# A minibinder for the S-layer homology domain-containing protein of Pontibacillus

Target sequence: MKFKDFDKDDFGFKEVQDLVMKDIIHGFMDNTFKPQNKITVRQAEILLENSTDEEVEVEMEGDLTFGKLAELFVDTLDLGETGSFEENVETMKDAGIFTEVEYTANDNVPRVKFSIFLHRALNN

Starting design: MTREELERAMREFFRENADGLRRRFGDPSKIPRRGLEENLEVPRELKDDFDELFDEIAAELRAASR

Predicted starting complex, target first:
């Protein structure tokens, strides 16, 4: 798989490549991946549905935040009870999906980071 | 978005990208269905309509290439 804006030396390429091979994520018609674009809620729903074959519905619209992502993963992937943002972050860390020290609930999630999180979740 | 708006968007996608699709896949109907759904951000409530429309359009494209 070749993308104009994302190659084998870029952060997250191997994870994205695996998801592409599994028909979970796809690039855009112009052969871009757009790794730094903010992933939208609808895109995240589609990718999770492709991964789990279960319906996924998020209560917000627009771009996905880390707060909503953590809630969504904990609930959809059955990692534990959803709770406060801090509790969900700990659950995501315990599952090996989140690996950084701190996250900000209202920050938007880049497409490549979502893909890495999803790949970790599916291969944990 | 309505089913009619979705159909228009899908047919426009295939029209606008006809040459590129033929170059990449040989047959435009072989574009990954999940990829088109993702590119158009098809609303959940239209997922069944999307699947029906995709099958319809794919069949038309295959018939036109014979």
């Amino acid at each position: 798989m070749k993308f104009k804006d994302f190659d084998k030396d870029d952060f997250g390429f191997k994870e994205v490549q695996d998801l592409v091979m599994k028909d979970i994520i796809h690039g855009f018609m112009d052969n871009t991946f757009k790794p730094q674009n903010k992933i939208t809620v609808r895109q995240a729903e589609i990718l999770l549905e492709n991964s789990t074959d279960e319906e996924v519905e998020v209560e917000m619209e627009g771009d996905l935040t880390f707060g909503k992502l953590a809630e969504l993963f904990v609930d959809t992937l059955d990692l534990g009870e959803t709770g406060s943002f801090e509790e969900n972050v700990e659950t995501m860390k315990d599952a090996g999906i989140f690996t950084e020290v701190e996250y900000t609930a209202n920050d938007n999630v880049p497409r490549v980071k979502f893909s890495i999180f999803l790949h970790r979740a599916l291969n944990n | 978005m309505t089913r009619e708006e979705l159909e228009r968007a899908m047919r426009e996608f295939f029209r606008e990208n006809a040459d590129g699709l033929r170059r990449r896949f040989g047959d435009p109907s072989k574009i990954p269905r999940r990829g088109l759904e993702e590119n158009l951000e098809v609303p959940r409530e239209l997922k069944d309509d999307f699947d029906e429309l995709f099958d319809e359009i794919a069949a038309e494209l295959r018939a036109a290439s014979r």

All structures here are computed, and each substitution's effect is inferred from the modelled interface rather than measured.

## Step 1: N17W and R44T

With N17W and R44T, affinity for the target will probably decrease. In the parent, the starting design, Asn17 on helix 1 packs against target Met29. Loop residue Arg44 forms salt bridges with target Glu45 and Glu49 and hydrogen-bonds to the Val56 backbone. The variant cannot be placed reliably. Threonine lacks the charge and reach for that acidic patch, but the bulky tryptophan could also be responsible.

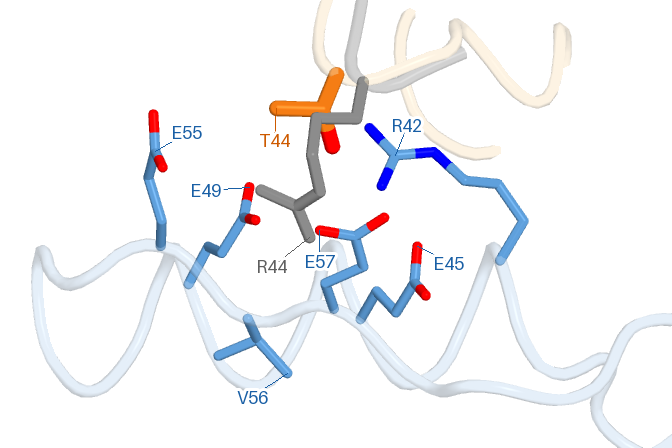
R44T laid onto the parent's pose near target Glu45, Glu49 and Val56, with the old side chain gray, the new one orange and target residues blue. Dashes in these pictures mark polar contacts in a single prediction; the text counts only contacts that most of the models share.

## Step 2: R24K and R34Y

Binding-wise, the R24K, R34Y variant is predicted to be impaired. Arg24 on helix 1 only grazes target Phe28, Met29 and Asn31, whereas Arg34 on helix 2 pairs with target Asp23 and Asp53 and hydrogen-bonds to Asn50. The variant's pose is uncertain. I suspect the lost charge at 34, though this pair cannot prove it.

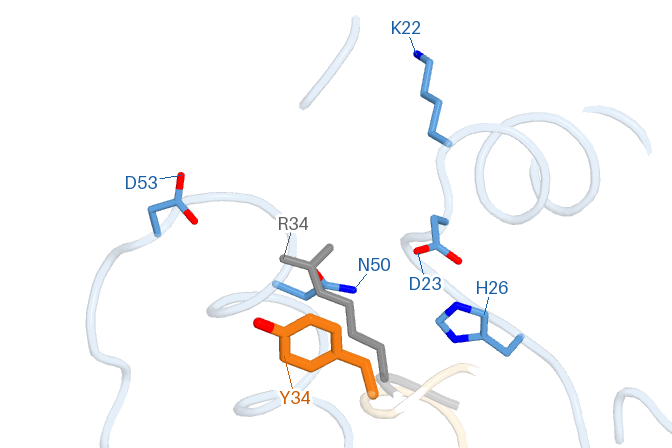
R34Y beside target Asp23, His26, Asn50 and Asp53.

## Step 3: L21I and E37M

The L21I, E37M variant is expected to bind more tightly than the parent. Ile21 packs against target Met29 as leucine did, and binder Phe25 now joins it. On helix 2, Glu37 has a salt bridge to target Arg42 but sits near the like-charged Glu49; Met37 merely brushes target Ile46. Relief of that repulsion or better packing around Met29 could explain the gain. This variant becomes the parent.

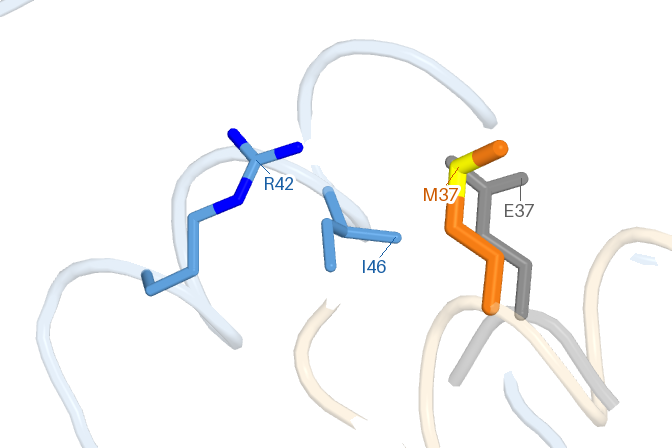
E37M beside target Arg42 and Ile46.

## Step 4: F25Y and R44D

As for F25Y and R44D, the binder ends up binding far worse in the prediction, with no dependable pose. Tyrosine adds a hydroxyl to the ring that packs against target Met29. Aspartate puts a negative charge where Arg44 pairs with target Glu45 and, in this parent, Glu57. Repulsion seems the likelier cause, but the two are not separated.

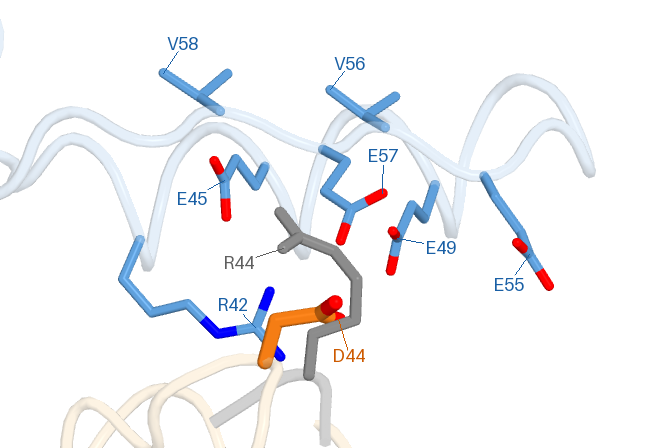
R44D among target Glu45, Glu49, Glu55 and Glu57.

## Step 5: I21V and E41A

For the I21V, E41A variant, predicted binding persists about unchanged. Val21 loses steady contact with target Met29, and binder Arg24 loses a hydrogen bond to the target's Phe28 backbone. In the loop, Ala41 still packs against target Gln43 but gives up glutamate's hydrogen bond to Thr40, which therefore looks dispensable. The parent stays.

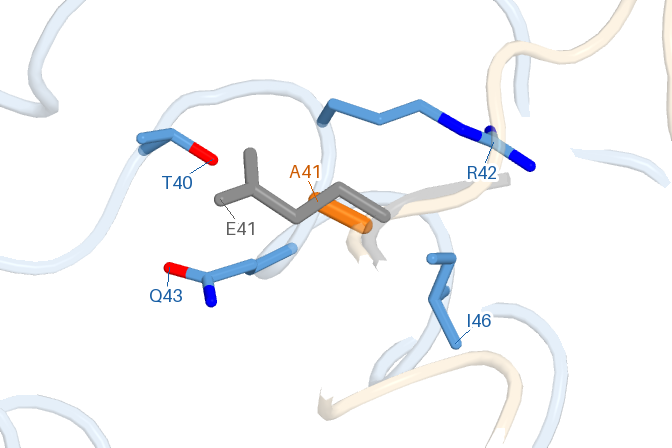
E41A beside target Thr40 and Gln43.

## Step 6: E41R

With E41R alone, affinity will probably decrease. The model cannot settle on a pose, so the fate of the contacts with target Thr40 and Gln43 is unknown. Since alanine appears tolerated, the trouble is probably what arginine adds: length, and a positive charge near target Arg42.

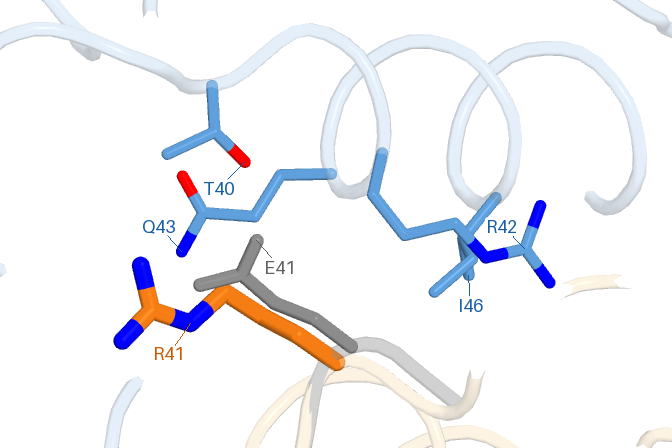
E41R near target Thr40, Arg42 and Gln43.

## Step 7: N17K and R44K

Binding-wise, the N17K, R44K variant is severely impaired in the model, and its placement is unreliable. Lysine at 44 keeps the charge facing target Glu45 and Glu57, but lacks the guanidinium group that can bond in several directions at once. Lysine at 17 brings a charge beside hydrophobic target Met29. Either could be costly.

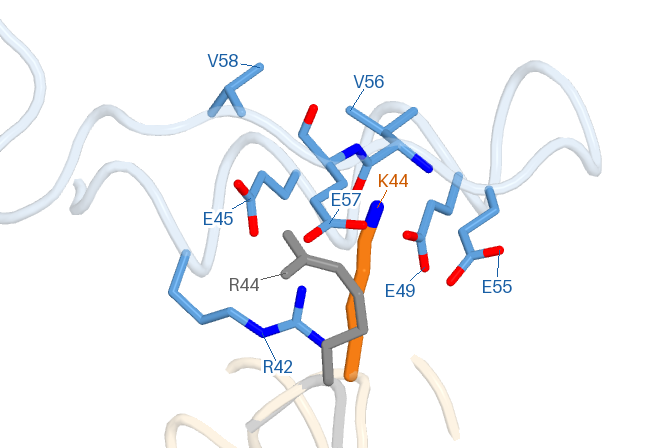
R44K laid onto the parent's pose near target Glu45, Val56 and Glu57.

## Step 8: I21L and P32Q

The I21L, P32Q variant is expected to bind about as tightly as the parent. Loop residue Pro32 packs against target His26, while Gln32 only skims His26 and Asp23. Binder Leu21 and Phe25 lose their packing on target Met29, and binder Arg24 its bond to the Phe28 backbone. These contacts apparently matter little here. Neither substitution is kept.

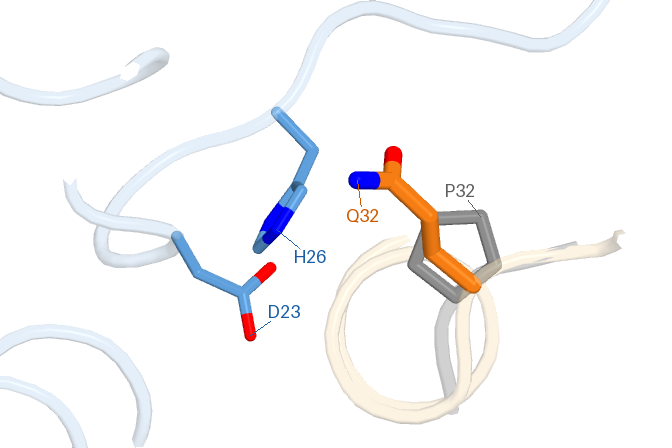
P32Q beside target Asp23 and His26.

## Step 9: R34Y

As for R34Y on its own, the binder is predicted to bind far worse, and no trustworthy pose emerges. Arg34 forms salt bridges with target Asp23 and Asp53 and hydrogen-bonds to the backbones of Asp23 and Asn50. A neutral, rigid ring presumably cannot replace that network, which supports the suspicion from step 2.

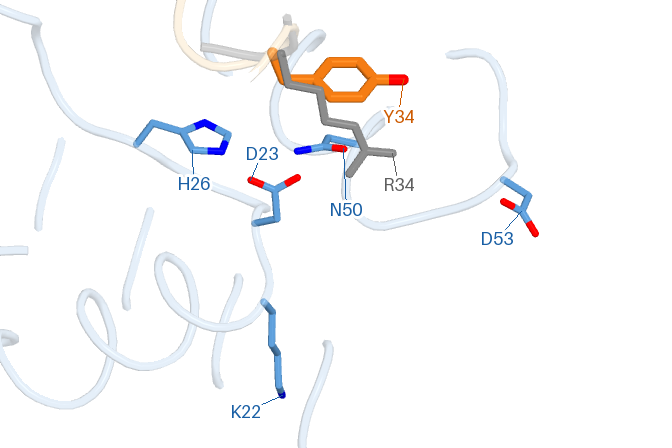
R34Y near target Asp23, Asn50 and Asp53.

## Step 10: R24K and N39L

For the R24K, N39L variant, binding probably deteriorates sharply. In the parent, Arg24 hydrogen-bonds to the backbone of target Phe28, and Asn39 on helix 2 packs against that same residue. Lysine offers fewer bonding geometries and leucine removes a polar amide, but without a reliable pose the contacts cannot tell us which matters.

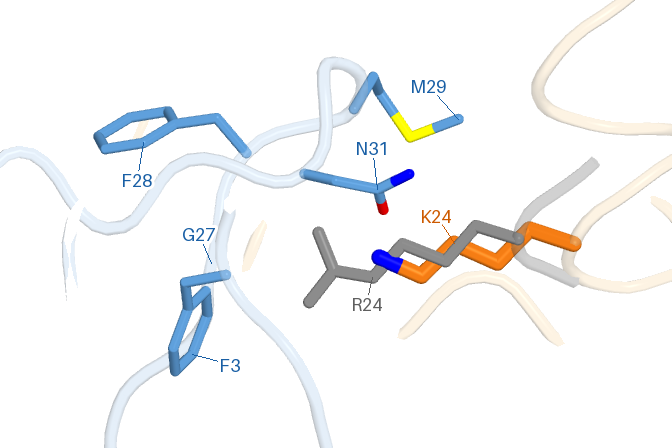
R24K near target Phe28, Met29 and Asn31.

## Step 11: E41Y

With E41Y, affinity will probably decrease steeply, and the complex is poorly defined. Tyrosine is uncharged, so positive charge cannot be the whole story at this position. Taking alanine, arginine and tyrosine together, I infer that the site beside target Thr40 and Gln43 disfavors large side chains.

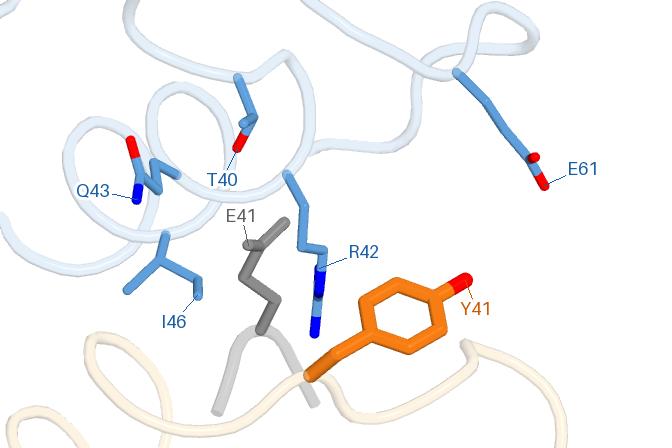
E41Y near target Thr40, Arg42 and Gln43.

## Step 12: E38T

Binding-wise, the E38T variant is predicted to be impaired. Glu38 on helix 2 hydrogen-bonds to target His26, packs against Leu47 and forms a salt bridge with Arg111. The variant has no convincing pose. Threonine is probably too short to fill this site, and its branching suits a helix poorly.

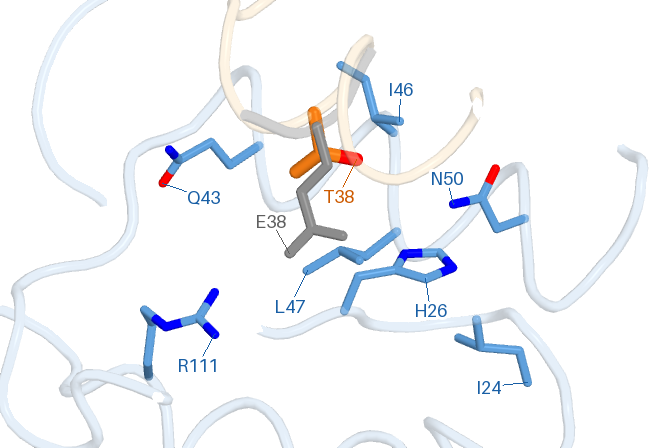
E38T near target His26, Leu47 and Arg111.

## Step 13: I21F and E38L

The I21F, E38L variant is expected to bind about as tightly as the parent. Leu38 trades glutamate's polar bonds for packing against target Ile25, Gln43, Ile46 and Leu47. Phe21 makes no steady contact, and binder Arg24, Phe25 and Arg34 lose, respectively, their Phe28 bond, Met29 packing and Asp23 salt bridge. Hydrophobic packing may offset these losses, suggesting that position 38 needs no charge. The parent stays.

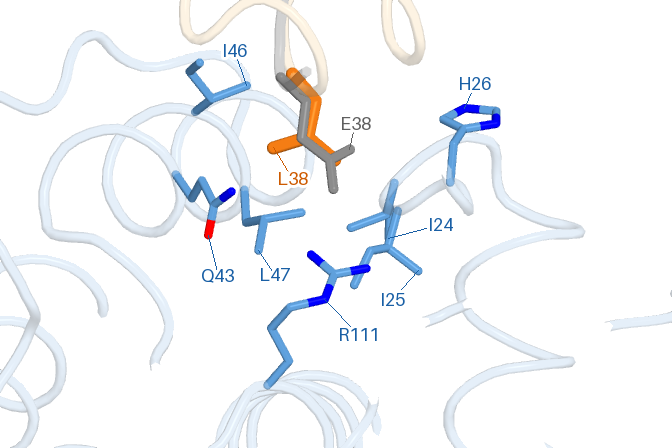
E38L among target Ile25, Gln43, Ile46 and Leu47.

## Step 14: E38Y and N39Q

As for E38Y and N39Q, the binder ends up binding far better in the prediction. Tyr38 packs against target Ile39, Gln43, Leu47 and Arg111, hydrogen-bonds to Arg111 and makes a backbone hydrogen bond with Gln43. Gln39 keeps the packing on target Phe28. Binder Gly35 gains a backbone bond to target His26, while Arg34 loses its bond to the Asn50 side chain.

Tyrosine plausibly combines leucine's packing with a polar link to Arg111, although Gln39 may share the credit. Both go into the new parent.

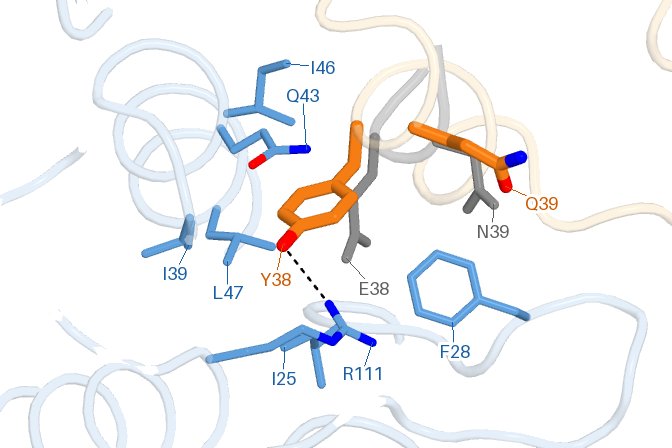
E38Y and N39Q among target Phe28, Ile39, Gln43, Leu47 and Arg111.

## Step 15: R34W

For the R34W variant, binding probably deteriorates greatly. Trp34 packs broadly against target Asp23 through His26, Ile46, Leu47 and Asn50, but arginine's salt bridge and backbone bonds disappear. Helix 1 contacts rearrange, and binder Gly35 loses its bond to target His26. As with tyrosine here, aromatic surface seems a poor exchange for the polar network.

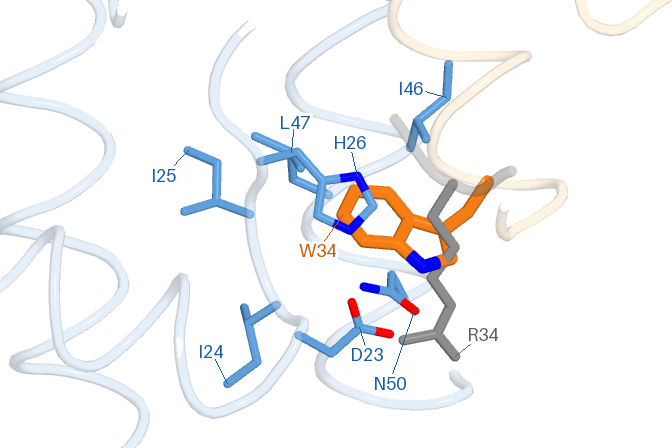
R34W among target Asp23, His26, Ile46, Leu47 and Asn50.

## Step 16: I31V

With I31V, affinity will probably increase. Neither side chain at this loop position touches the target steadily, and the only contact change is that binder Ile21 leaves target Met29. The contacts do not explain the gain. The substitution is kept.

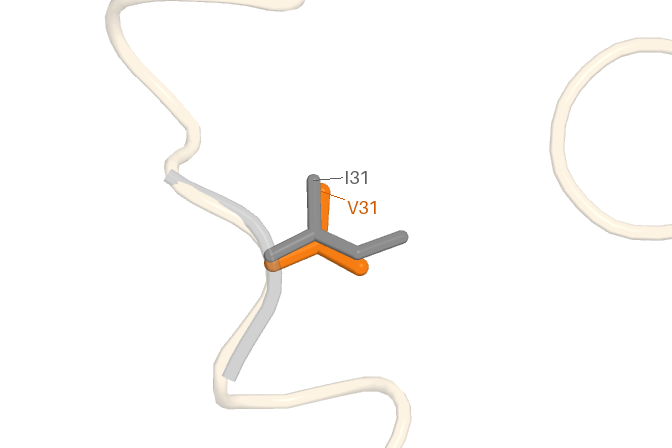
I31V, with no target residue close enough to be drawn.

## What the target wants

The best design carries L21I, I31V, E37M, E38Y and N39Q. Its modelled interface is confident, and it is predicted to bind far better than the start.

Final design: MTREELERAMREFFRENADGIRRRFGDPSKVPRRGLMYQLEVPRELKDDFDELFDEIAAELRAASR

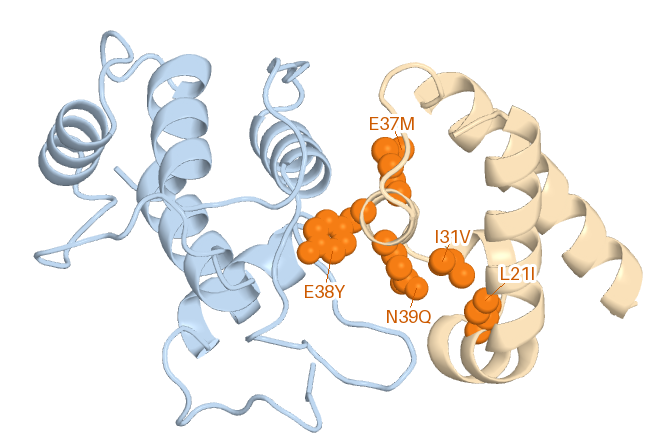
The final complex, with the target pale blue, the binder pale orange and side chains that differ from the start as orange spheres.

The predictions favor arginine at binder position 34, facing target Asp23, Asn50 and Asp53. At 38 they favor tyrosine, which packs against target Leu47 and bonds to Arg111, together with Gln39 against target Phe28. They also support keeping Arg44 at the acidic patch around target Glu45 and Arg24 along the Phe28 backbone, though those were only changed in pairs.

Binder Phe13, Asn17 and Phe25 cover target Met29, while positions 21 and 32 appear tolerant. Neutral Met37 accompanies one predicted gain, and Val31 gives another without steady target contact. The changes to avoid, according to the predictions, are aromatic rings at 34, a short side chain such as threonine at 38, and large residues at 41.